Side-chain requirements of a nanobody against a Sphingobacterium outer membrane protein

The target was an outer membrane protein beta-barrel domain-containing protein from Sphingobacterium. Its sequence, which may represent a single domain, was: MTATTVRAQHKKFSAQAFDGIIVGGYADNGAYINCTGPAMKYTTQKWNLTLGFLPSIKIKEDPSVVKNATFTPTLGFGATLTIFKHLALQVPAFYIPKTNVDNGRWTLGIGLGYKI

The site comprised several strands and adjoining loops, rich in aromatic, aliphatic and proline residues. The binder was a nanobody (VHH) of 126 residues, with the starting sequence: QVQLQESGGGLVQAGGSLRLSCAASGNTFFIVAMGWYRQAPGKERELVASIFGFVFTNYADSVKGRFTISRDNAKNTVYLQMNSLKPEDTAVYYCAAADVFNGNIDPLRESSYNYWGQGTQVTVSS

Predicted starting complex, target first:
Amino acid sequence: MTATTVRAQHKKFSAQAFDGIIVGGYADNGAYINCTGPAMKYTTQKWNLTLGFLPSIKIKEDPSVVKNATFTPTLGFGATLTIFKHLALQVPAFYIPKTNVDNGRWTLGIGLGYKI
Amino acid sequence: QVQLQESGGGLVQAGGSLRLSCAASGNTFFIVAMGWYRQAPGKERELVASIFGFVFTNYADSVKGRFTISRDNAKNTVYLQMNSLKPEDTAVYYCAAADVFNGNIDPLRESSYNYWGQGTQVTVSS
């Protein structure tokens, strides 16, 4: 209880599962969307910062199927900065799994969102 | 540990409605996907509906337009509203959940779900 009541007044850490933020952005040559996720939150009077998990949908053109898009659920991890009470800026990291021809790798994105 | 408790099953006539509920308890903070599966006698268990990241829903083709999955963020509870029920919908319905520690986080894959309820029977009579 105290963690939720103090996040607006003091520079304090809290844990937050979802925070009413919708984010869209670009990663790995495609679009992504999420609503943030389980995170640690650092709150000041002017802004807050979350670092945590980002259950996301990635939207990419499927090169093996002509004129088609793939909607892929994926779990990201990253930071979301909320300023001006409503504007969200996000830097997610997504892991791209190993395939038969490519090793697994991490990629970063950038996103813009709105806190309701 | 996460425990899932289904409720709301029962006997209903074709064309009727039921609402299933699944309450999650325990260490639910890291749950990022929940879903409903069903298994009819003699058939494999199949995905009915899933919700990922609180907002991203998916449905089996056989239930689209009739069933709606939703999640109550405050209660850690997921619902399945089942309208226009058919005898083919008769099955045991299972609630399932996935946390961030599962290496495969695809809400369409059964293997992504590491927590399961006991199931609730839904019977749709003609």

Residues were numbered sequentially along each chain, without an antibody numbering scheme. All structures and outcomes were computed rather than measured, each substitution being judged by how a structure prediction model scored the interface.

In the starting model, the binder met the target through F29, F30 and V32 in CDR1, F52, F54, V55 and F56 in CDR2, and V100, I105 and P107 in CDR3. At each step a script made a substitution in the best design so far, termed the incumbent, which was replaced only by a superior variant.

The first step, V55T in CDR2, gave much lower predicted affinity. Valine had rested against target C35, whereas the threonine variant could not be placed with confidence. Threonine has nearly the same shape but exchanges a methyl group for a hydroxyl, which suggested that the position was sensitive to polarity.

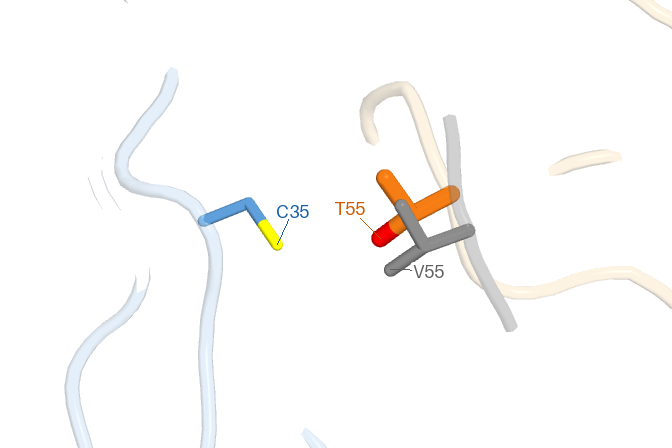
V55T beside target C35, with the old side chain in gray, the new one in orange and the target in blue. In every panel, a dashed line is a polar contact in that particular model; the description keeps to bonds found in a majority of the models.

V100R in CDR3 was computed to be strongly unfavorable. The valine had lain against the target's strand residues F53 and L75, and with arginine no reliable binding mode emerged. A long, charged side chain was probably costly to accommodate on this nonpolar patch.

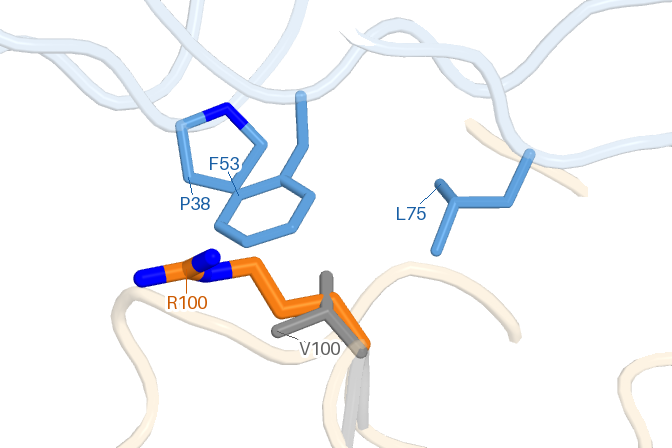
V100R, overlaid on the earlier design's pose, with target P38, F53 and L75.

F54K in CDR2 was inferior by the score. Lysine still touched the target's loop residue F18, as phenylalanine had, and binder V32 gained a contact with the same residue. The flexible, charged lysine may nevertheless have been a poorer partner for an aromatic ring.

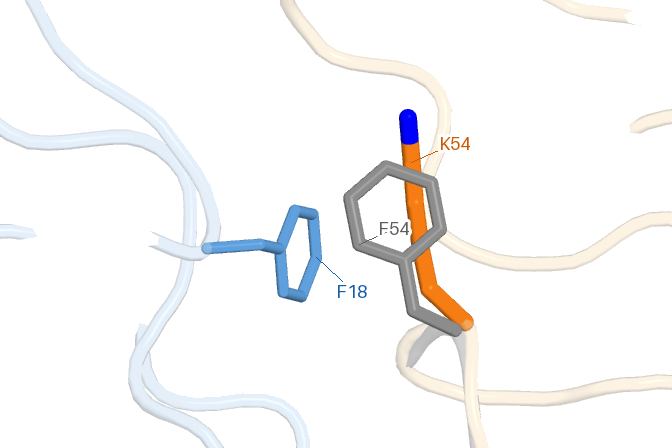
F54K beside target F18.

In CDR1, F29L brought a large predicted loss. The phenylalanine had spanned target A15, Q16, A17 and P38, where strand met loop, and the leucine variant had no dependable pose. Since leucine is also nonpolar, hydrophobicity alone appeared insufficient here.

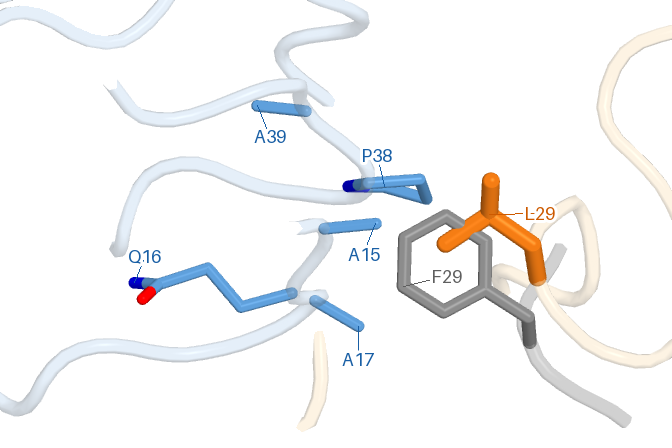
F29L with target A15, Q16, A17, P38 and A39.

F54V left predicted affinity essentially unchanged, and the incumbent was retained. Valine kept the contact with target F18. Nearby, binder F52 exchanged target I57 for T74, and binder F56 gained target S56. An aromatic ring thus seemed dispensable at binder position 54, although these adjustments may have compensated for its removal.

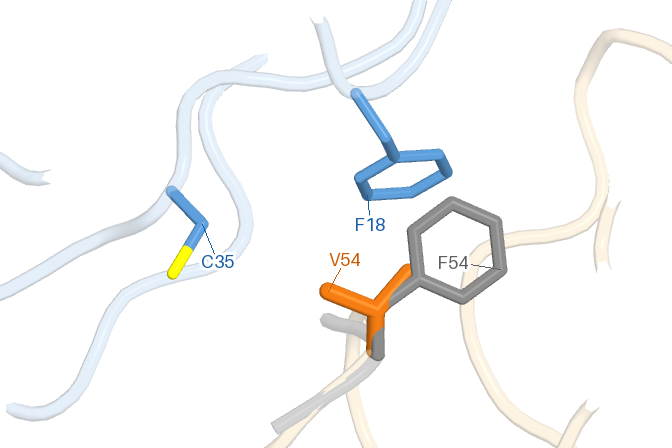
F54V with target F18 and C35.

With F56R in CDR2, the nanobody was much less likely to bind, by the model. Phenylalanine had covered I33, N34 and I57 on the target's strands, while the arginine variant's placement was uncertain. The isoleucines presumably offered little to offset the cost of stripping water from a charged group.

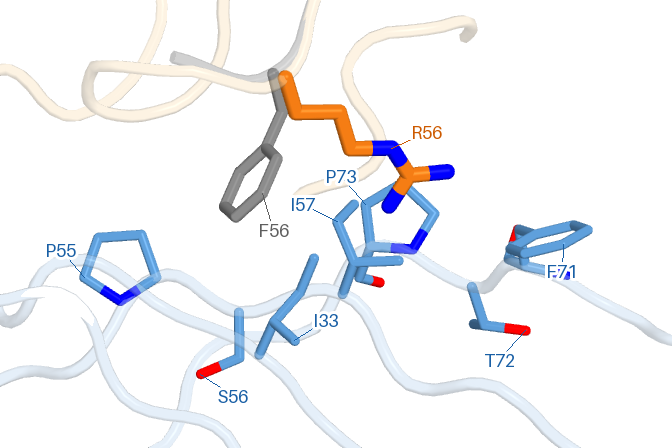
F56R, overlaid on the earlier design's pose, with target residues including I33, P55, S56 and I57.

F29I was far inferior by the score. As with leucine, no credible complex replaced the one in which the ring met target A15 to A17 and P38. The two aliphatic variants together pointed to a need for phenylalanine's reach or flat face, a shape that often stacks well against proline.

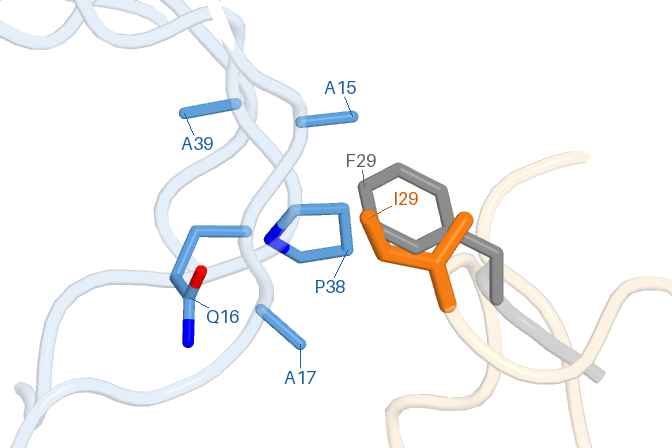
F29I with target A15, Q16, A17, P38 and A39.

Predicted affinity after I105R in CDR3 was much lower. Isoleucine had made a nonpolar contact with target L75, and the model could not settle on an arrangement for the arginine variant. The result echoed V100R and suggested that the surface around target L75 tolerated arginine poorly.

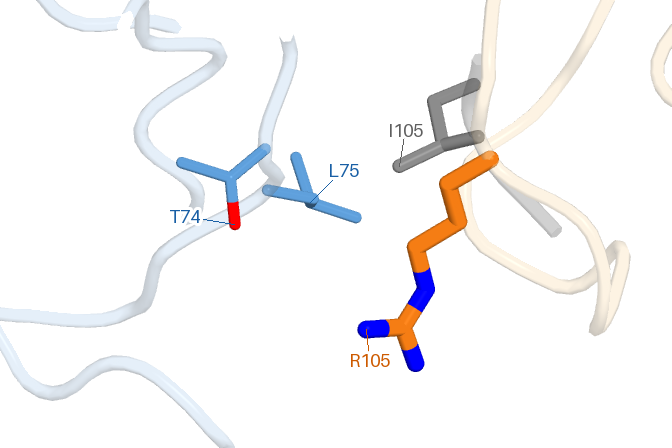
I105R with target T74 and L75.

F56N produced a large predicted loss. The ring's packing against target I33, N34 and I57 again gave way to an ill-defined complex. Because asparagine is small and neutral, the charge and length of arginine could not explain both results at this position. Removal of a broad nonpolar surface was the likelier common cause.

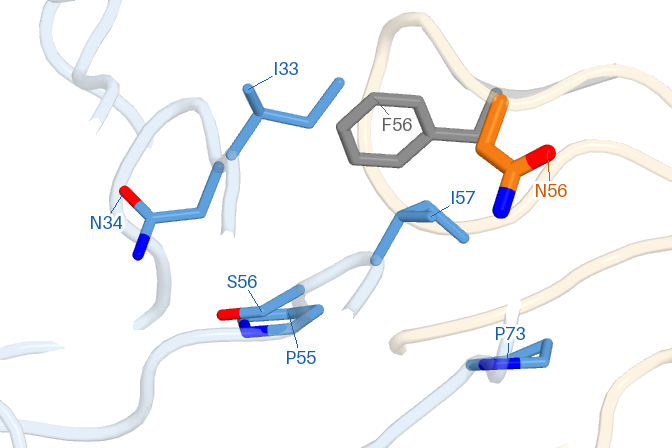
F56N, overlaid on the earlier design's pose, with target residues including I33, N34 and I57.

F30S in CDR1 was computed to be highly unfavorable. The original ring had leaned on target F53, and the serine variant lacked a trustworthy pose. A short, polar side chain probably could not replace the contact between two aromatic residues.

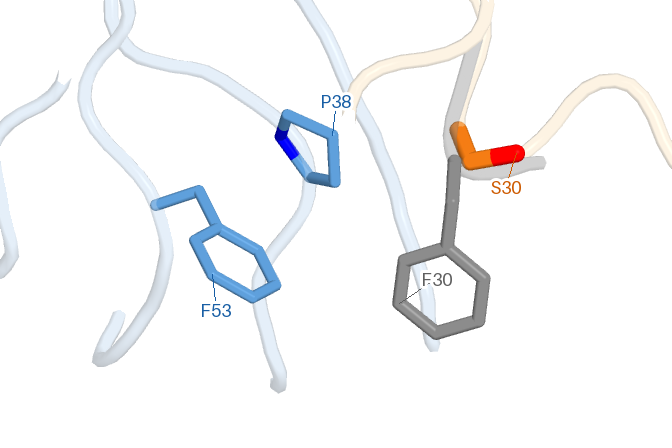
F30S with target P38 and F53.

F54Y gave higher predicted affinity, and the variant became the incumbent. Tyrosine preserved the contact with target F18 and also reached the target's loop residues A17 and G37. Elsewhere, the binder's framework residue N73 met target F18, and binder I105 met target T74. No hydrogen bond was evident for the added hydroxyl, so the benefit plausibly came from broader packing than phenylalanine, valine or lysine had provided.

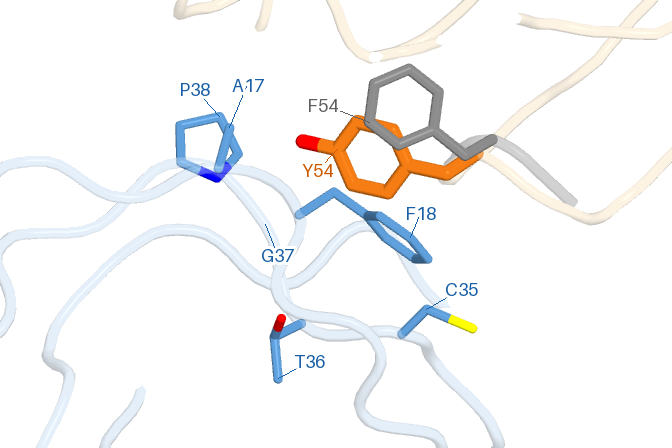
F54Y with target A17, F18 and C35 to P38.

P107G in CDR3, made on the Y54 background, was a predicted gain and was carried forward. Proline had packed against target P73, whereas glycine formed a backbone-to-backbone hydrogen bond with it. The adjacent binder residue D106 now lay against target T74 and hydrogen-bonded both to it and to the backbone of target L75, while binder I105 lost its contact with T74. Glycine has the amide hydrogen that proline lacks, along with far greater torsional freedom, and both properties may have helped CDR3 settle along this strand.

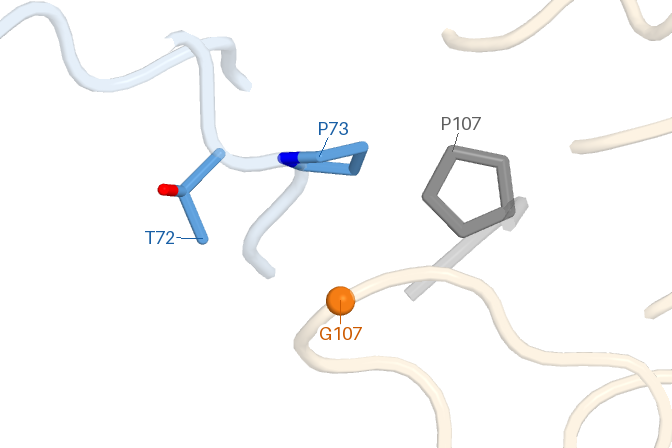
P107G with target T72 and P73, the previous binder being overlaid on the new pose.

D106N was about level with the incumbent by the score and was not adopted. Asparagine kept the packing against target T74 and the hydrogen bond to the backbone of target L75, but lost the hydrogen bond to T74. Binder Y54 meanwhile gained one to the backbone of target A17. The negative charge therefore appeared unnecessary, and the lost bond was either unimportant or offset.

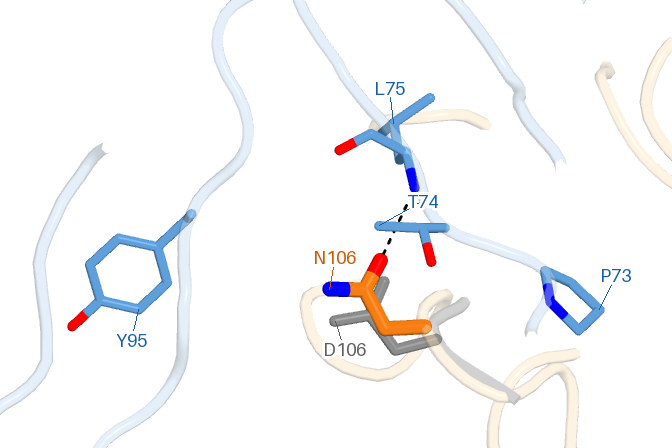
D106N with target P73, T74, L75 and Y95.

F52N in CDR2 made binding far less likely, by the model. Phenylalanine had bridged the target's strand residues P55, S56, I57 and P73, and without it the nanobody could not be positioned reliably. Asparagine was probably too small and polar to cover this largely nonpolar surface.

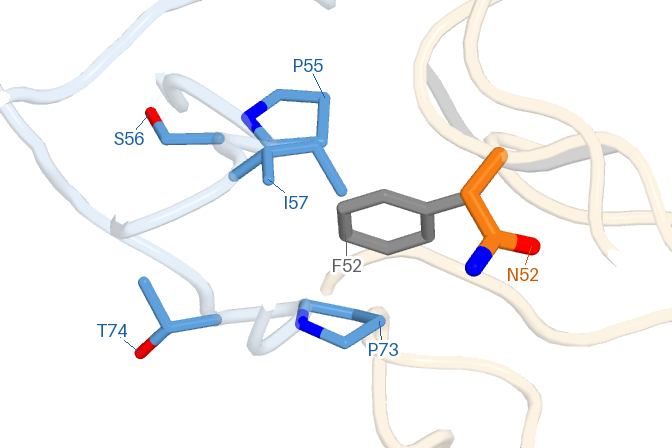
F52N, overlaid on the earlier design's pose, with target P55, S56, I57, P73 and T74.

V32Y in CDR1 lowered predicted affinity. Valine had touched both P38 and P55 of the target, but tyrosine retained only P55. Although binder F56 gained target C35, binder D106 lost its packing on target T74 and its hydrogen bonds to T74 and L75. The larger ring may have shifted the nanobody enough to loosen CDR3.

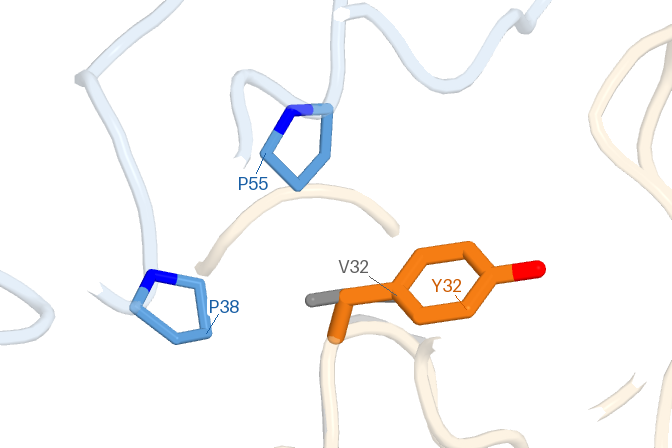
V32Y with target P38 and P55.

I105R, repeated on the F54Y+P107G incumbent, was again a large predicted loss. The isoleucine had still been in contact with target L75, and its replacement once more left the complex unresolved. The hydrogen bonds acquired by the neighboring binder residues apparently did not make arginine acceptable here.

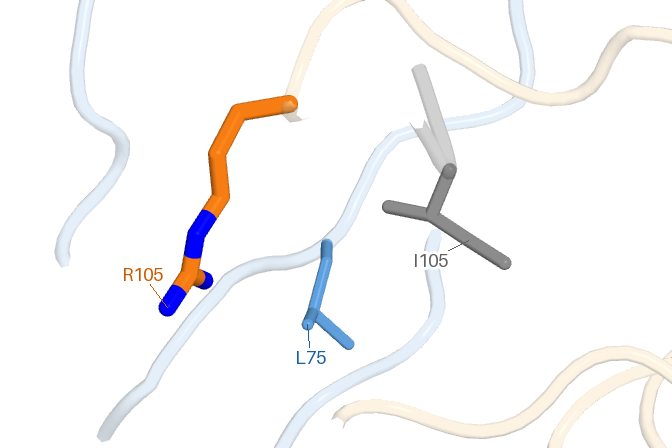
I105R, overlaid on the earlier design's pose, with target L75.

G107K was computed to be strongly unfavorable. Where glycine had hydrogen-bonded to the backbone of target P73, lysine made no persistent contact. Binder F30 also lost target P38, and binder Y54 lost target A17 and G37. Lysine has a backbone amide hydrogen too, so glycine's advantage probably depended on its small size or conformational freedom as well.

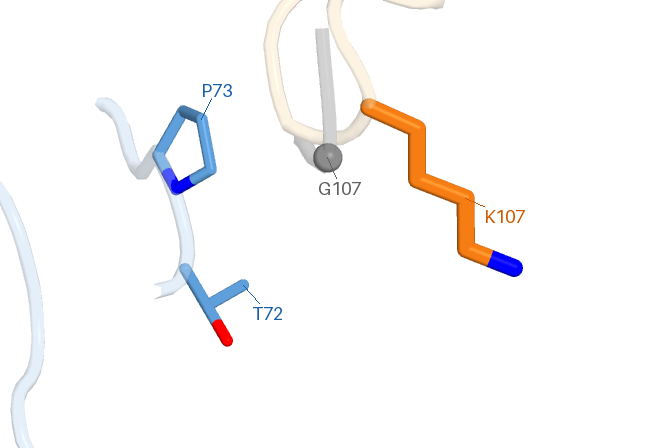
G107K with target T72 and P73.

F52L gave much lower predicted affinity. The ring had covered target P55, S56, I57 and P73, and leucine, like asparagine, yielded no convincing complex. Polarity alone therefore could not explain the sensitivity of this position, which seemed to require a broad, flat side chain.

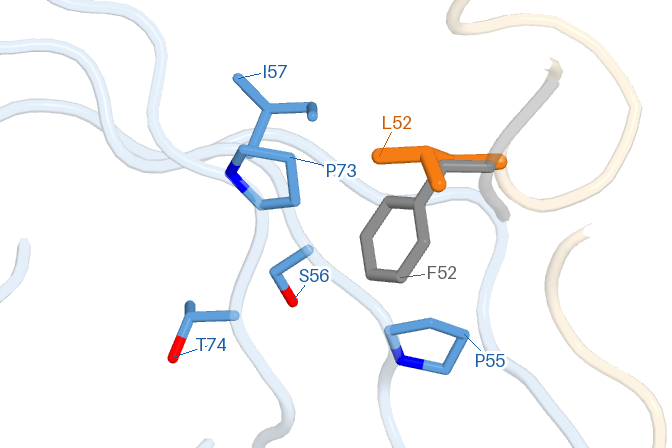
F52L, overlaid on the earlier design's pose, with target P55, S56, I57, P73 and T74.

The best design overall was F54Y+P107G, which was far superior to the starting nanobody by the score and had a confidently predicted interface. Its sequence was: QVQLQESGGGLVQAGGSLRLSCAASGNTFFIVAMGWYRQAPGKERELVASIFGYVFTNYADSVKGRFTISRDNAKNTVYLQMNSLKPEDTAVYYCAAADVFNGNIDGLRESSYNYWGQGTQVTVSS

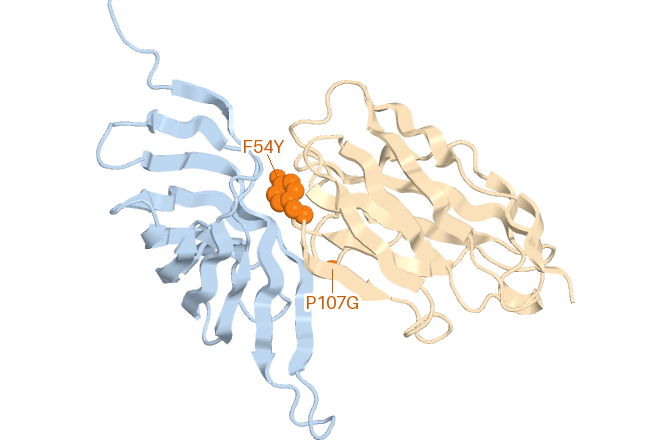
The final complex, with the target in pale blue, the binder in pale orange and the substitutions F54Y+P107G as orange spheres.

Taken together, the predictions favored a mainly hydrophobic interface carried by binder phenylalanines: F29 against target A15 to A17 and P38, F30 against target P38 and F53, F52 against target P55 to I57 and P73, and F56 against target I33, N34 and I57. The case for an aromatic ring was strongest at binder positions 29 and 52, where even aliphatic replacements were large predicted losses. Only polar or charged alternatives were examined at 30 and 56. Around these rings, the model preferred compact nonpolar side chains, with binder V32 against target P38 and P55, binder V55 against target F18 and C35, and binder V100 and I105 around target L75.

At binder position 54, tyrosine was favored over phenylalanine or valine, apparently for its wider contact with the target's loops. In CDR3, the predictions favored glycine at 107 and accepted either aspartate or asparagine at 106, allowing hydrogen bonds to the target strand from P73 to L75. They argued against arginine or lysine wherever these were tried (binder positions 54, 56, 100, 105 and 107), small polar residues at 30, 52, 55 and 56, a bulky ring at 32, and proline at 107.